Side-chain recognition between a minibinder and a YgiT-type zinc finger protein

The target is a bacterial YgiT-type zinc finger domain-containing protein, and the starting design is an 82-residue minibinder. All structures and binding effects here are computed predictions, and experiments might show otherwise.

Target sequence: MICDVCGQGNARIRFLSRSYGKGETLLVIENVPVVSCPDCGESYLTAETLHQIDRIKRERKTLSVERPVEVATFA

Starting design: NNYHKRKEAARILRKLLAGKKYITFAGRDYEVIRELKREKDSLVYLVRADDGTEFVIKVAKNKRNGKYWVAQLYEVDYWFQQ

Modelled complex:
């Protein structure tokens, strides 16, 4: 696909997790589509993806599930 | 596709420099709240979408891919963590 930064056609979608907040407010959004361009090295989220993330953050009680998570603290 | 982002960047840059209160980016309208940063080759603004959510719009010349201006949208949290 076309990279919106450099204009080359070798960009592809990678799916990554993003986290927001910390401790008791931590939200993890999995499978976020990230555009990755090997030619210029840029990685970015589209405007559509950013708006979708914002909706998930606003509606997290409805759109997310609670799961146990292990937390390690670096000394 | 990249051509669209370059044309949007020039249009957005002109509107921001002219002090317009509203801009369109990637098919959505944003209210311009305030300037966050201004440098020789970059302009950064806090904006608000129609649902009240704030974002950061950066319009900057991308030195790696040459001579064109590029407009980018950022989450506020992400912008201030850099």
């Amino acid at each position: 696909m076309i990279c919106d930064v450099c204009g080359q056609g070798n960009a592809r979608i990678r799916f990554l997790s993003r986290s927001y907040g910390k401790g008791e407010t931590l939200l993890v959004i999995e499978n976020v589509p990230v555009v990755s361009c090997p030619d210029c090295g840029e990685s970015y989220l589209t405007a559509e993806t950013l708006h979708q993330i914002d909706r998930i953050k606003r509606e997290r009680k409805t759109l997310s599930v609670e799961r146990p998570v292990e937390v390690a603290t670096f000394a | 596709n990249n051509y669209h982002k370059r044309k949007e960047a020039a249009r957005i840059l002109r509107k921001l420099l002219a002090g317009k209160k509203y801009i369109t980016f990637a098919g959505r309208d944003y209210e311009v709240i305030r300037e966050l940063k201004r440098e020789k080759d970059s302009l950064v603004y806090l904006v608000r979408a129609d649902d009240g959510t704030e974002f950061v719009i950066k319009v900057a010349k991308n030195k790696r891919n040459g001579k064109y201006w590029v407009a980018q949208l950022y989450e506020v949290d992400y912008w201030f963590q850099q």

The binder lays its strands against a helix of the target. Binder Arg28 and Tyr30 hydrogen-bond to target His51, while binder Phe55 and Leu73 together cover target Ala47, Leu50 and His51. Farther along the helix, binder Thr53 hydrogen-bonds to target Asp54, and binder Asp51 lies near that aspartate while pairing with target Arg58. Binder Glu75 reaches target Arg18, Tyr20 and Lys57, sharing the lysine with binder Asp77. Among the target's loops, Asp4 meets binder Lys5, and the backbone of Cys40 accepts a hydrogen bond from binder Arg64.

Each step mutates the incumbent, the best design so far, and is judged against it.

Step 1. As far as predicted binding goes, A60R is detrimental. Binder Ala60, on the fourth strand, has no lasting contact with the target, and the arginine variant cannot be placed reliably. The contacts leave the loss unexplained, and the starting design stays.

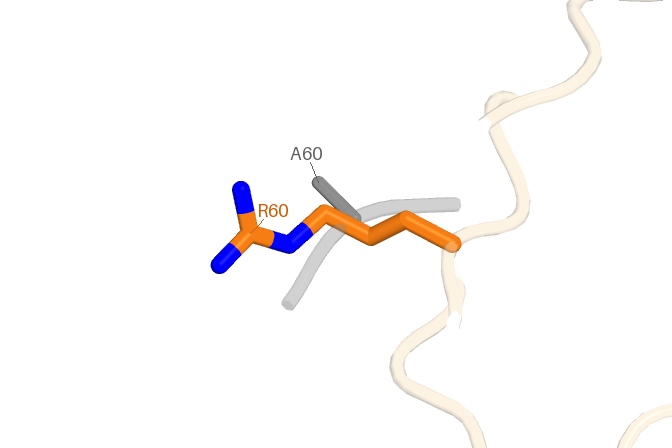
A60R, with the old side chain gray and the new one orange; target residues, blue in close-ups, are too distant to be drawn here. These views use one predicted model apiece and draw its polar contacts as dashes; the text counts only contacts that most of the models share.

Step 2. For N2G, predicted binding is about steady. Binder Asn2 only grazes target Ile2, Asp4 and Gly7, whereas the glycine makes a backbone-to-backbone hydrogen bond with target Leu45. Binder Tyr3 also settles against target Asp4, Thr46 and Ala47, but binder Asp77 loses its salt bridge to target Lys57. These changes may cancel, and the mutation is not kept.

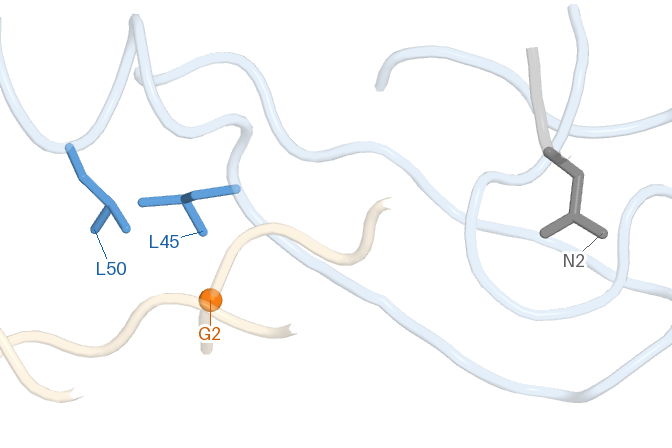
N2G with target Leu45 and Leu50, the old binder laid onto the new pose.

Step 3. The R28T variant shows poorer predicted binding. Binder Arg28, on the second strand, both rests against target His51 and hydrogen-bonds to it. The variant's placement is uncertain, but a short, branched threonine probably cannot reach as far across the histidine ring. The incumbent stands.

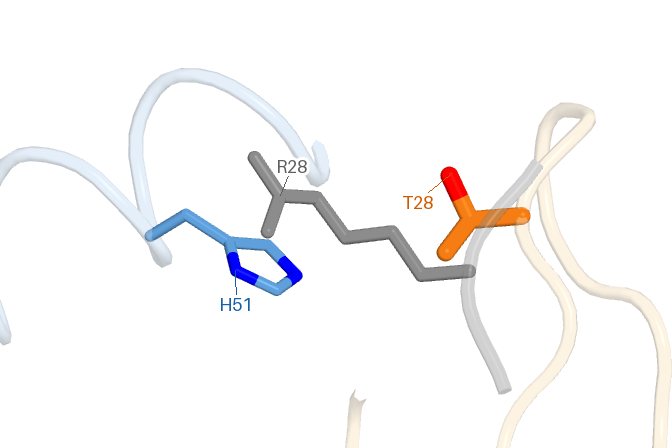
R28T beside target His51.

Step 4. Variant N62Y brings a large loss of predicted affinity and is dropped. Binder Asn62 lies in a loop and merely brushes target Val5. No dependable complex emerges with tyrosine, so crowding of the target or a disturbed binder loop can only be conjectured.

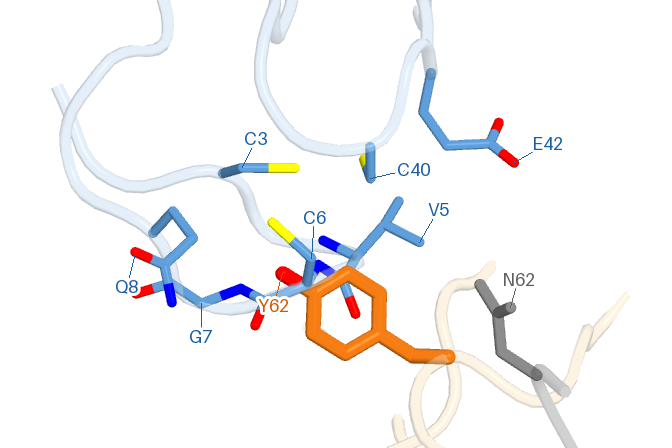
N62Y laid onto the earlier design's pose, with target Cys3, Val5, Cys6, Gly7, Gln8, Cys40 and Glu42.

Step 5. The binder with A26S and V70E is predicted to underperform the incumbent. Binder Ala26 lightly touches target Ala47, as binder Val70 does target Val5. Both mutations put polar groups near nonpolar partners, which could cost hydration without supplying a hydrogen bond. The variant has no clear binding mode and the two effects cannot be separated; neither mutation is kept.

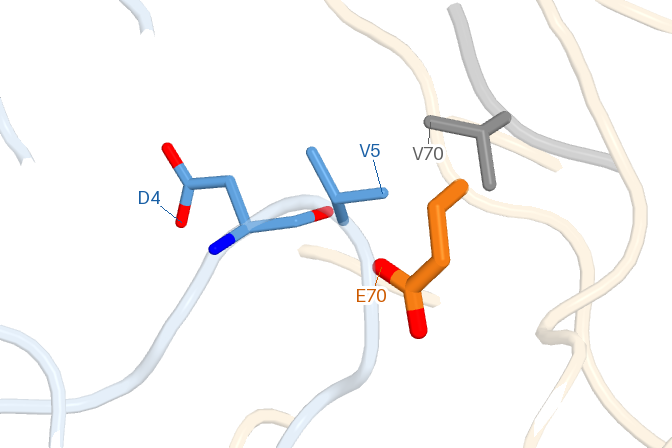
V70E with target Asp4 and Val5.

Step 6. Together, N1G and E75M render the binder less potent in predicted binding, and both are discarded. Binder Asn1 has no regular partner, but Glu75, on the fifth strand, forms salt bridges with target Arg18 and Lys57 and a hydrogen bond with target Tyr20. Methionine cannot replace a carboxylate in that network. This makes E75M the likelier cause, although it is not tested alone and the variant's position is unresolved.

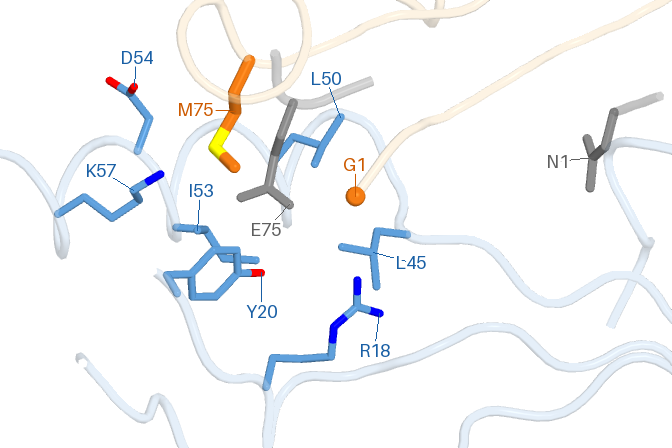
E75M and N1G with target Arg18, Tyr20, Leu45, Leu50, Ile53, Asp54 and Lys57.

Step 7. In terms of predicted binding, the pair R6L and F55N is strongly detrimental. Binder Arg6, in the first helix, hardly meets target Cys6, while binder Phe55 lies against target Leu50 and His51. Trading that ring for a small amide plausibly removes nonpolar cover from the helix. With no trustworthy model of the complex and two mutations at once, this remains an inference. The incumbent is unchanged.

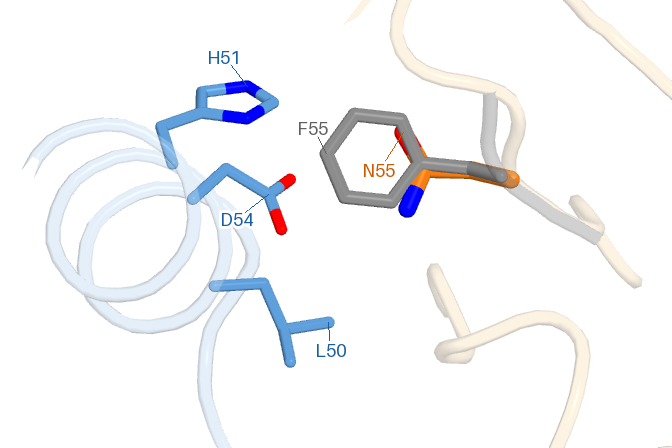
F55N with target Leu50, His51 and Asp54.

Step 8. For R6W with R28L, predicted binding is lower. Leucine cannot supply the hydrogen bond that binder Arg28 gives target His51, and tryptophan adds bulk where binder Arg6 skims target Cys6. Either could matter, and the variant finds no convincing placement. Both arginines stay.

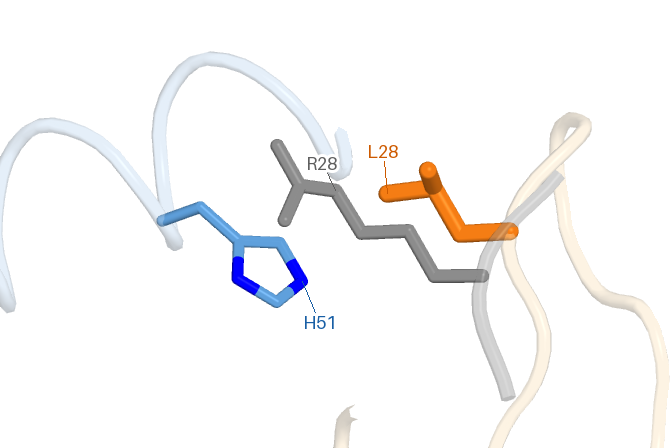
R28L beside target His51.

Step 9. The L73G variant shows much poorer predicted binding and is set aside. Binder Leu73 projects from the fifth strand onto target Ala47 and Leu50. Glycine removes that hydrophobic side chain and is also a poor strand former. The new complex is ill defined, so lost packing and a loosened sheet are both possible causes.

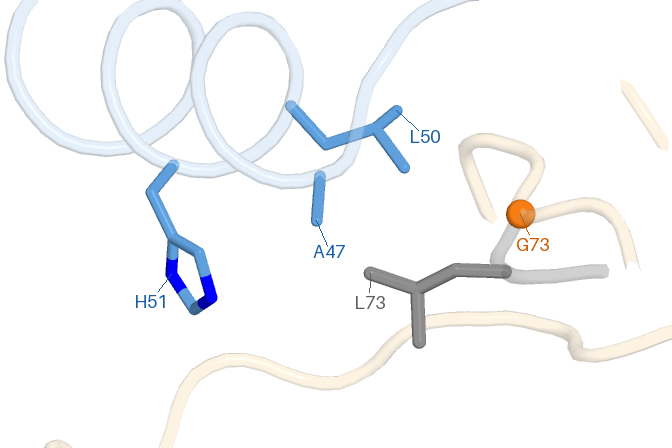
L73G with target Ala47, Leu50 and His51.

Step 10. Variant R28Y brings a gain in predicted affinity. Binder Tyr28 gives up the arginine's hydrogen bond to target His51 but spreads over target Ala47, Glu48 and His51. The binder shifts: its Lys5 forms a salt bridge with target Asp4 and its Gln72 meets target Tyr44, while its Glu75 and Asp77 lose their bridges to target Lys57. A broad ring seems to cover this end of the helix in a way the smaller threonine and leucine would not. This variant becomes the incumbent.

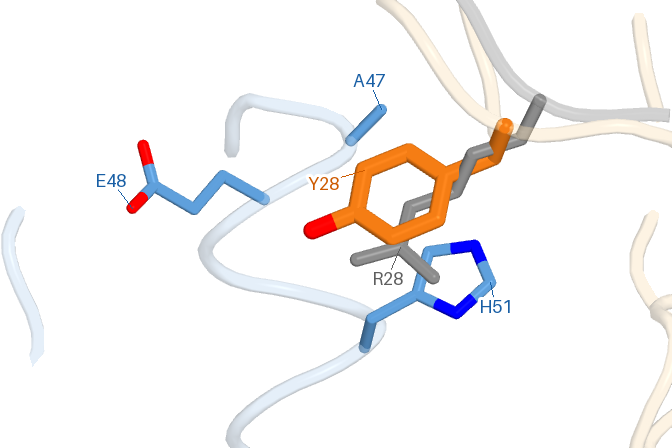
R28Y with target Ala47, Glu48 and His51.

Step 11. The binder with N62V is predicted to fall far short of the incumbent. Binder Asn62 grazes target Val5 and Cys6, whereas the valine holds no contact. The binder moves, parting its Lys5 from target Asp4 and its Phe25 from target Ala47. Such scattered losses suggest that this loop helps seat the whole binder. Asparagine is retained.

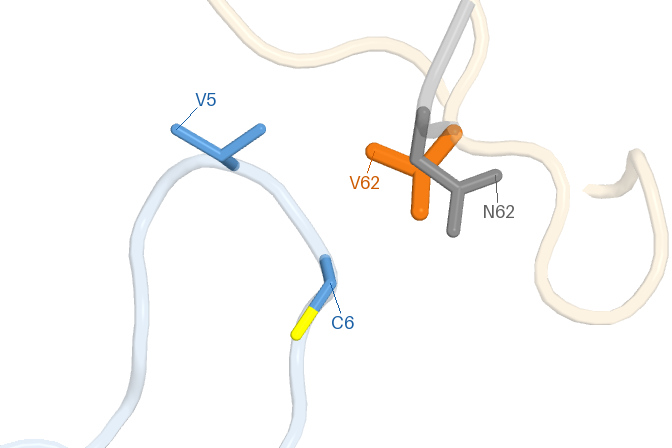
N62V with target Val5 and Cys6.

Step 12. N62I renders the binder far less potent in predicted binding and is not kept. Like valine, isoleucine loses the light touch on target Val5 and Cys6, but here no other contacts change to account for so large a drop. A nonpolar, beta-branched residue may disfavor the loop shape that asparagine supports.

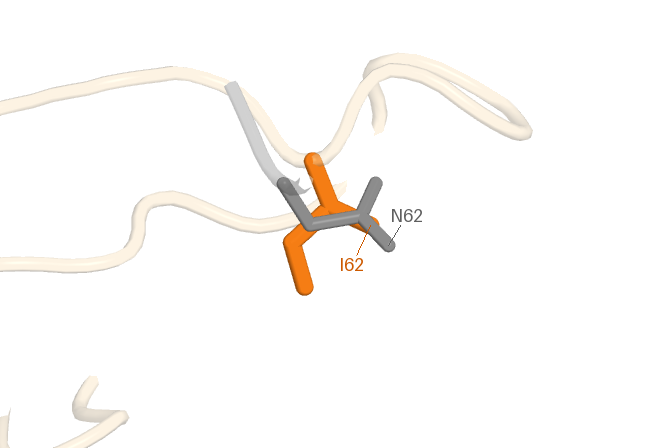
N62I, the old binder laid onto the new pose, with no target residue near enough to be drawn.

Step 13. As far as predicted binding goes, A60R is beneficial. Where alanine had no partner, binder Arg60 forms a salt bridge with target Glu42, and binder Lys63 gains a backbone-to-backbone hydrogen bond with target Val5. The same mutation was unfavorable in step 1, and the backgrounds differ only by R28Y. The shift that accompanies the tyrosine may therefore be what lets the arginine pair productively. A60R joins R28Y in the incumbent.

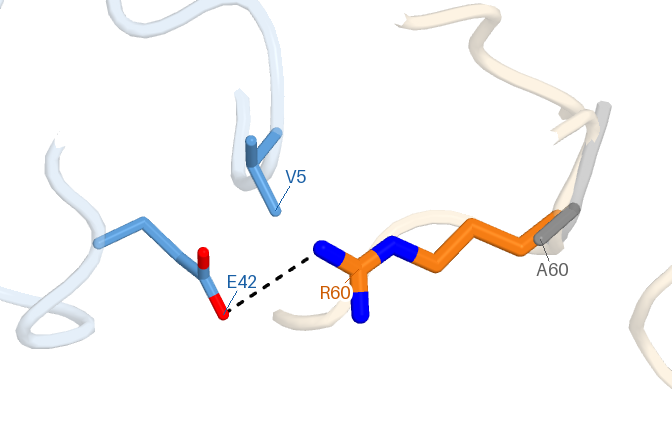
A60R with target Val5 and Glu42.

Step 14. For Y30K with Y78F, predicted binding is much lower. Binder Tyr30 offers target His51 both a ring surface and a hydrogen bond, which a flexible lysine is unlikely to reproduce together. Binder Tyr78, in the second helix, is in marginal contact with target Arg18 and loses its hydroxyl. The variant cannot be positioned with confidence, and the loss cannot be assigned to either mutation. Both tyrosines remain.

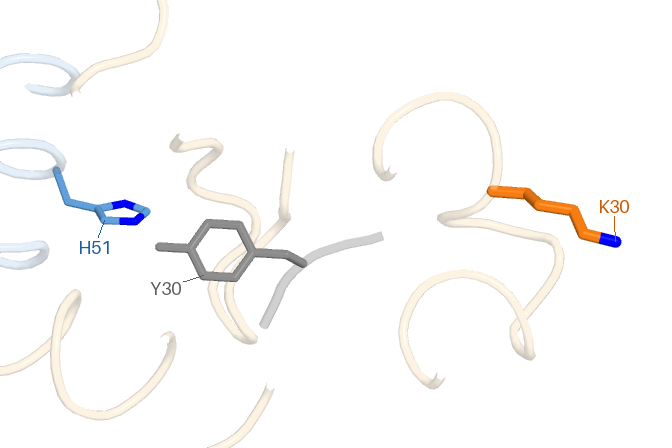
Y30K laid onto the earlier design's pose, beside target His51.

Step 15. The R60E variant shows poorer predicted binding. Reversing the charge removes the salt bridge to target Glu42 and leaves binder Glu60 without a partner. Binder Lys63 also loses its hydrogen bond to target Val5 and its packing against Val5 and Glu42. This supports a role for charge pairing, beyond side-chain length alone, and arginine stays.

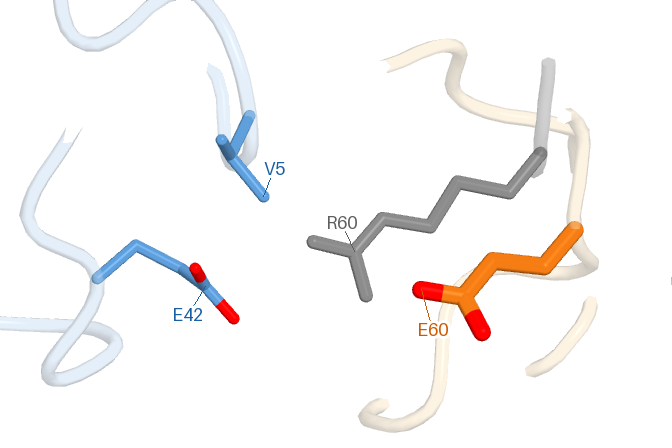
R60E with target Val5 and Glu42.

Step 16. The variant carrying F25H and D51T gains predicted affinity. Binder Asp51 paired with target Arg58 at the price of lying near the like-charged target Asp54. Threonine gives up the salt bridge, still rests against Arg58, and hydrogen-bonds to Asp54. Meanwhile binder His25 touches target Ala47 more lightly than phenylalanine did, and binder Arg64 loses a hydrogen bond to target Gln8. Relief of repulsion is a plausible explanation, but neither mutation is tested alone. Both pass into the incumbent.

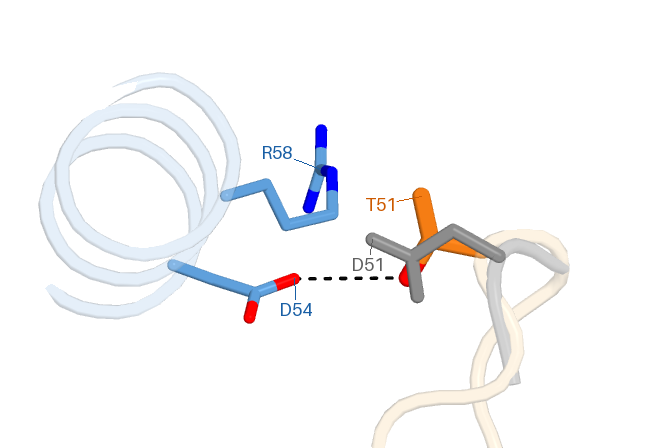
D51T with target Asp54 and Arg58.

Step 17. The binder with Y78F is predicted to underperform the incumbent by a wide margin. In this incumbent, binder Tyr78 lies against target Arg18 and Tyr20 and hydrogen-bonds to the backbone of target Ser19. Phenylalanine preserves the packing but cannot make the bond. Elsewhere, binder Lys5 loses its salt bridge to target Asp4, and binder Tyr28 and Lys63 lose packing against target Glu48 and Glu42, respectively. The hydroxyl appears to steady the wider interface, and tyrosine is kept.

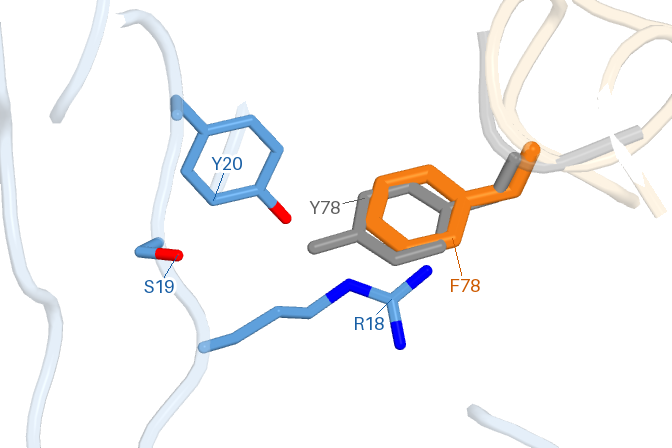
Y78F with target Arg18, Ser19 and Tyr20.

Step 18. R60S and N62H together render the binder less potent in predicted binding. Binder His62 engages more than asparagine did, hydrogen-bonding to the backbone of target Val5 and resting on target Cys6, and binder Arg64 gains a bond to the backbone of target Asp39. However, serine forfeits the salt bridge to target Glu42, binder Lys63 loses packing against target Val5 and Glu42, and Arg64 comes off target Gln8. Either mutation could be responsible, and neither is adopted.

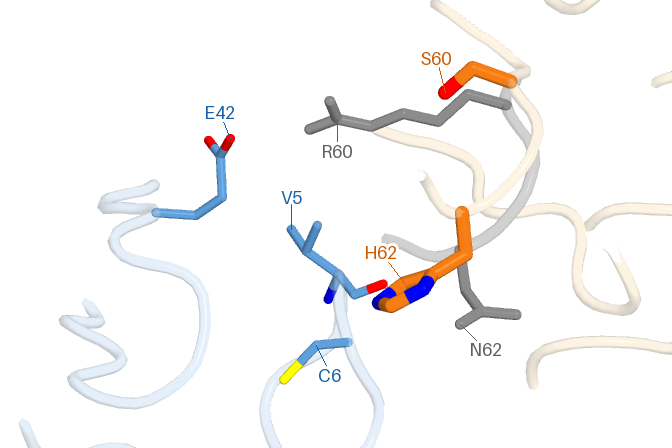
N62H and R60S with target Val5, Cys6 and Glu42.

Step 19. Where predicted binding is concerned, N62P is detrimental. Binder Pro62 sits against target Val5, which asparagine only brushed, and binder Arg64 gains a hydrogen bond to the backbone of target Asp39. The neighboring binder Lys63, though, loses both its packing and its salt bridge with target Glu42. Proline's constrained backbone may redirect the loop, and the incumbent stands.

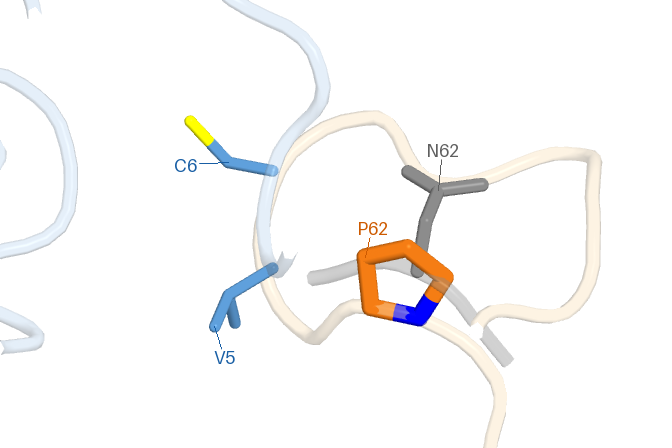
N62P with target Val5 and Cys6.

The best design overall is the incumbent from step 16. It carries F25H, R28Y, D51T and A60R, is predicted to bind far better than the start, and has a confidently modelled interface.

Final design: NNYHKRKEAARILRKLLAGKKYITHAGYDYEVIRELKREKDSLVYLVRADTGTEFVIKVRKNKRNGKYWVAQLYEVDYWFQQ

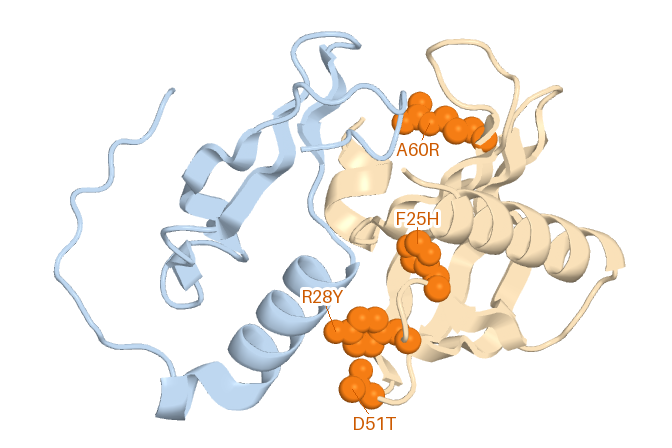
The whole final complex, with the target pale blue, the binder pale orange and the side chains that differ from the start as orange spheres.

Against this target, the predictions favor aromatic and hydrophobic cover for the helix from Ala47 to Asp54. Binder Tyr28 and Leu73 have the support of single mutations, while the case for Tyr30 and Phe55 rests on their contacts and on paired mutations. Small side chains on this face are best avoided.

Around that core, the predictions favor matched polar groups. Binder position 60 suits an arginine facing target Glu42, provided Tyr28 is present. A neutral hydrogen-bond donor appears to suit binder position 51 beside target Asp54, though threonine is tested only together with F25H. At the target strand spanning Arg18 to Tyr20, binder Tyr78 needs its hydroxyl, and binder Glu75 probably needs its carboxylate. Acidic side chains near target Glu42, and perhaps Asp54, are disfavored.

Finally, the predictions favor keeping asparagine at binder position 62. It scarcely meets the target, yet every variant that replaces it is predicted to bind less well, even when the replacement makes closer contact. Its value may lie in shaping the loop that presents binder Lys63 to target Val5 and Glu42.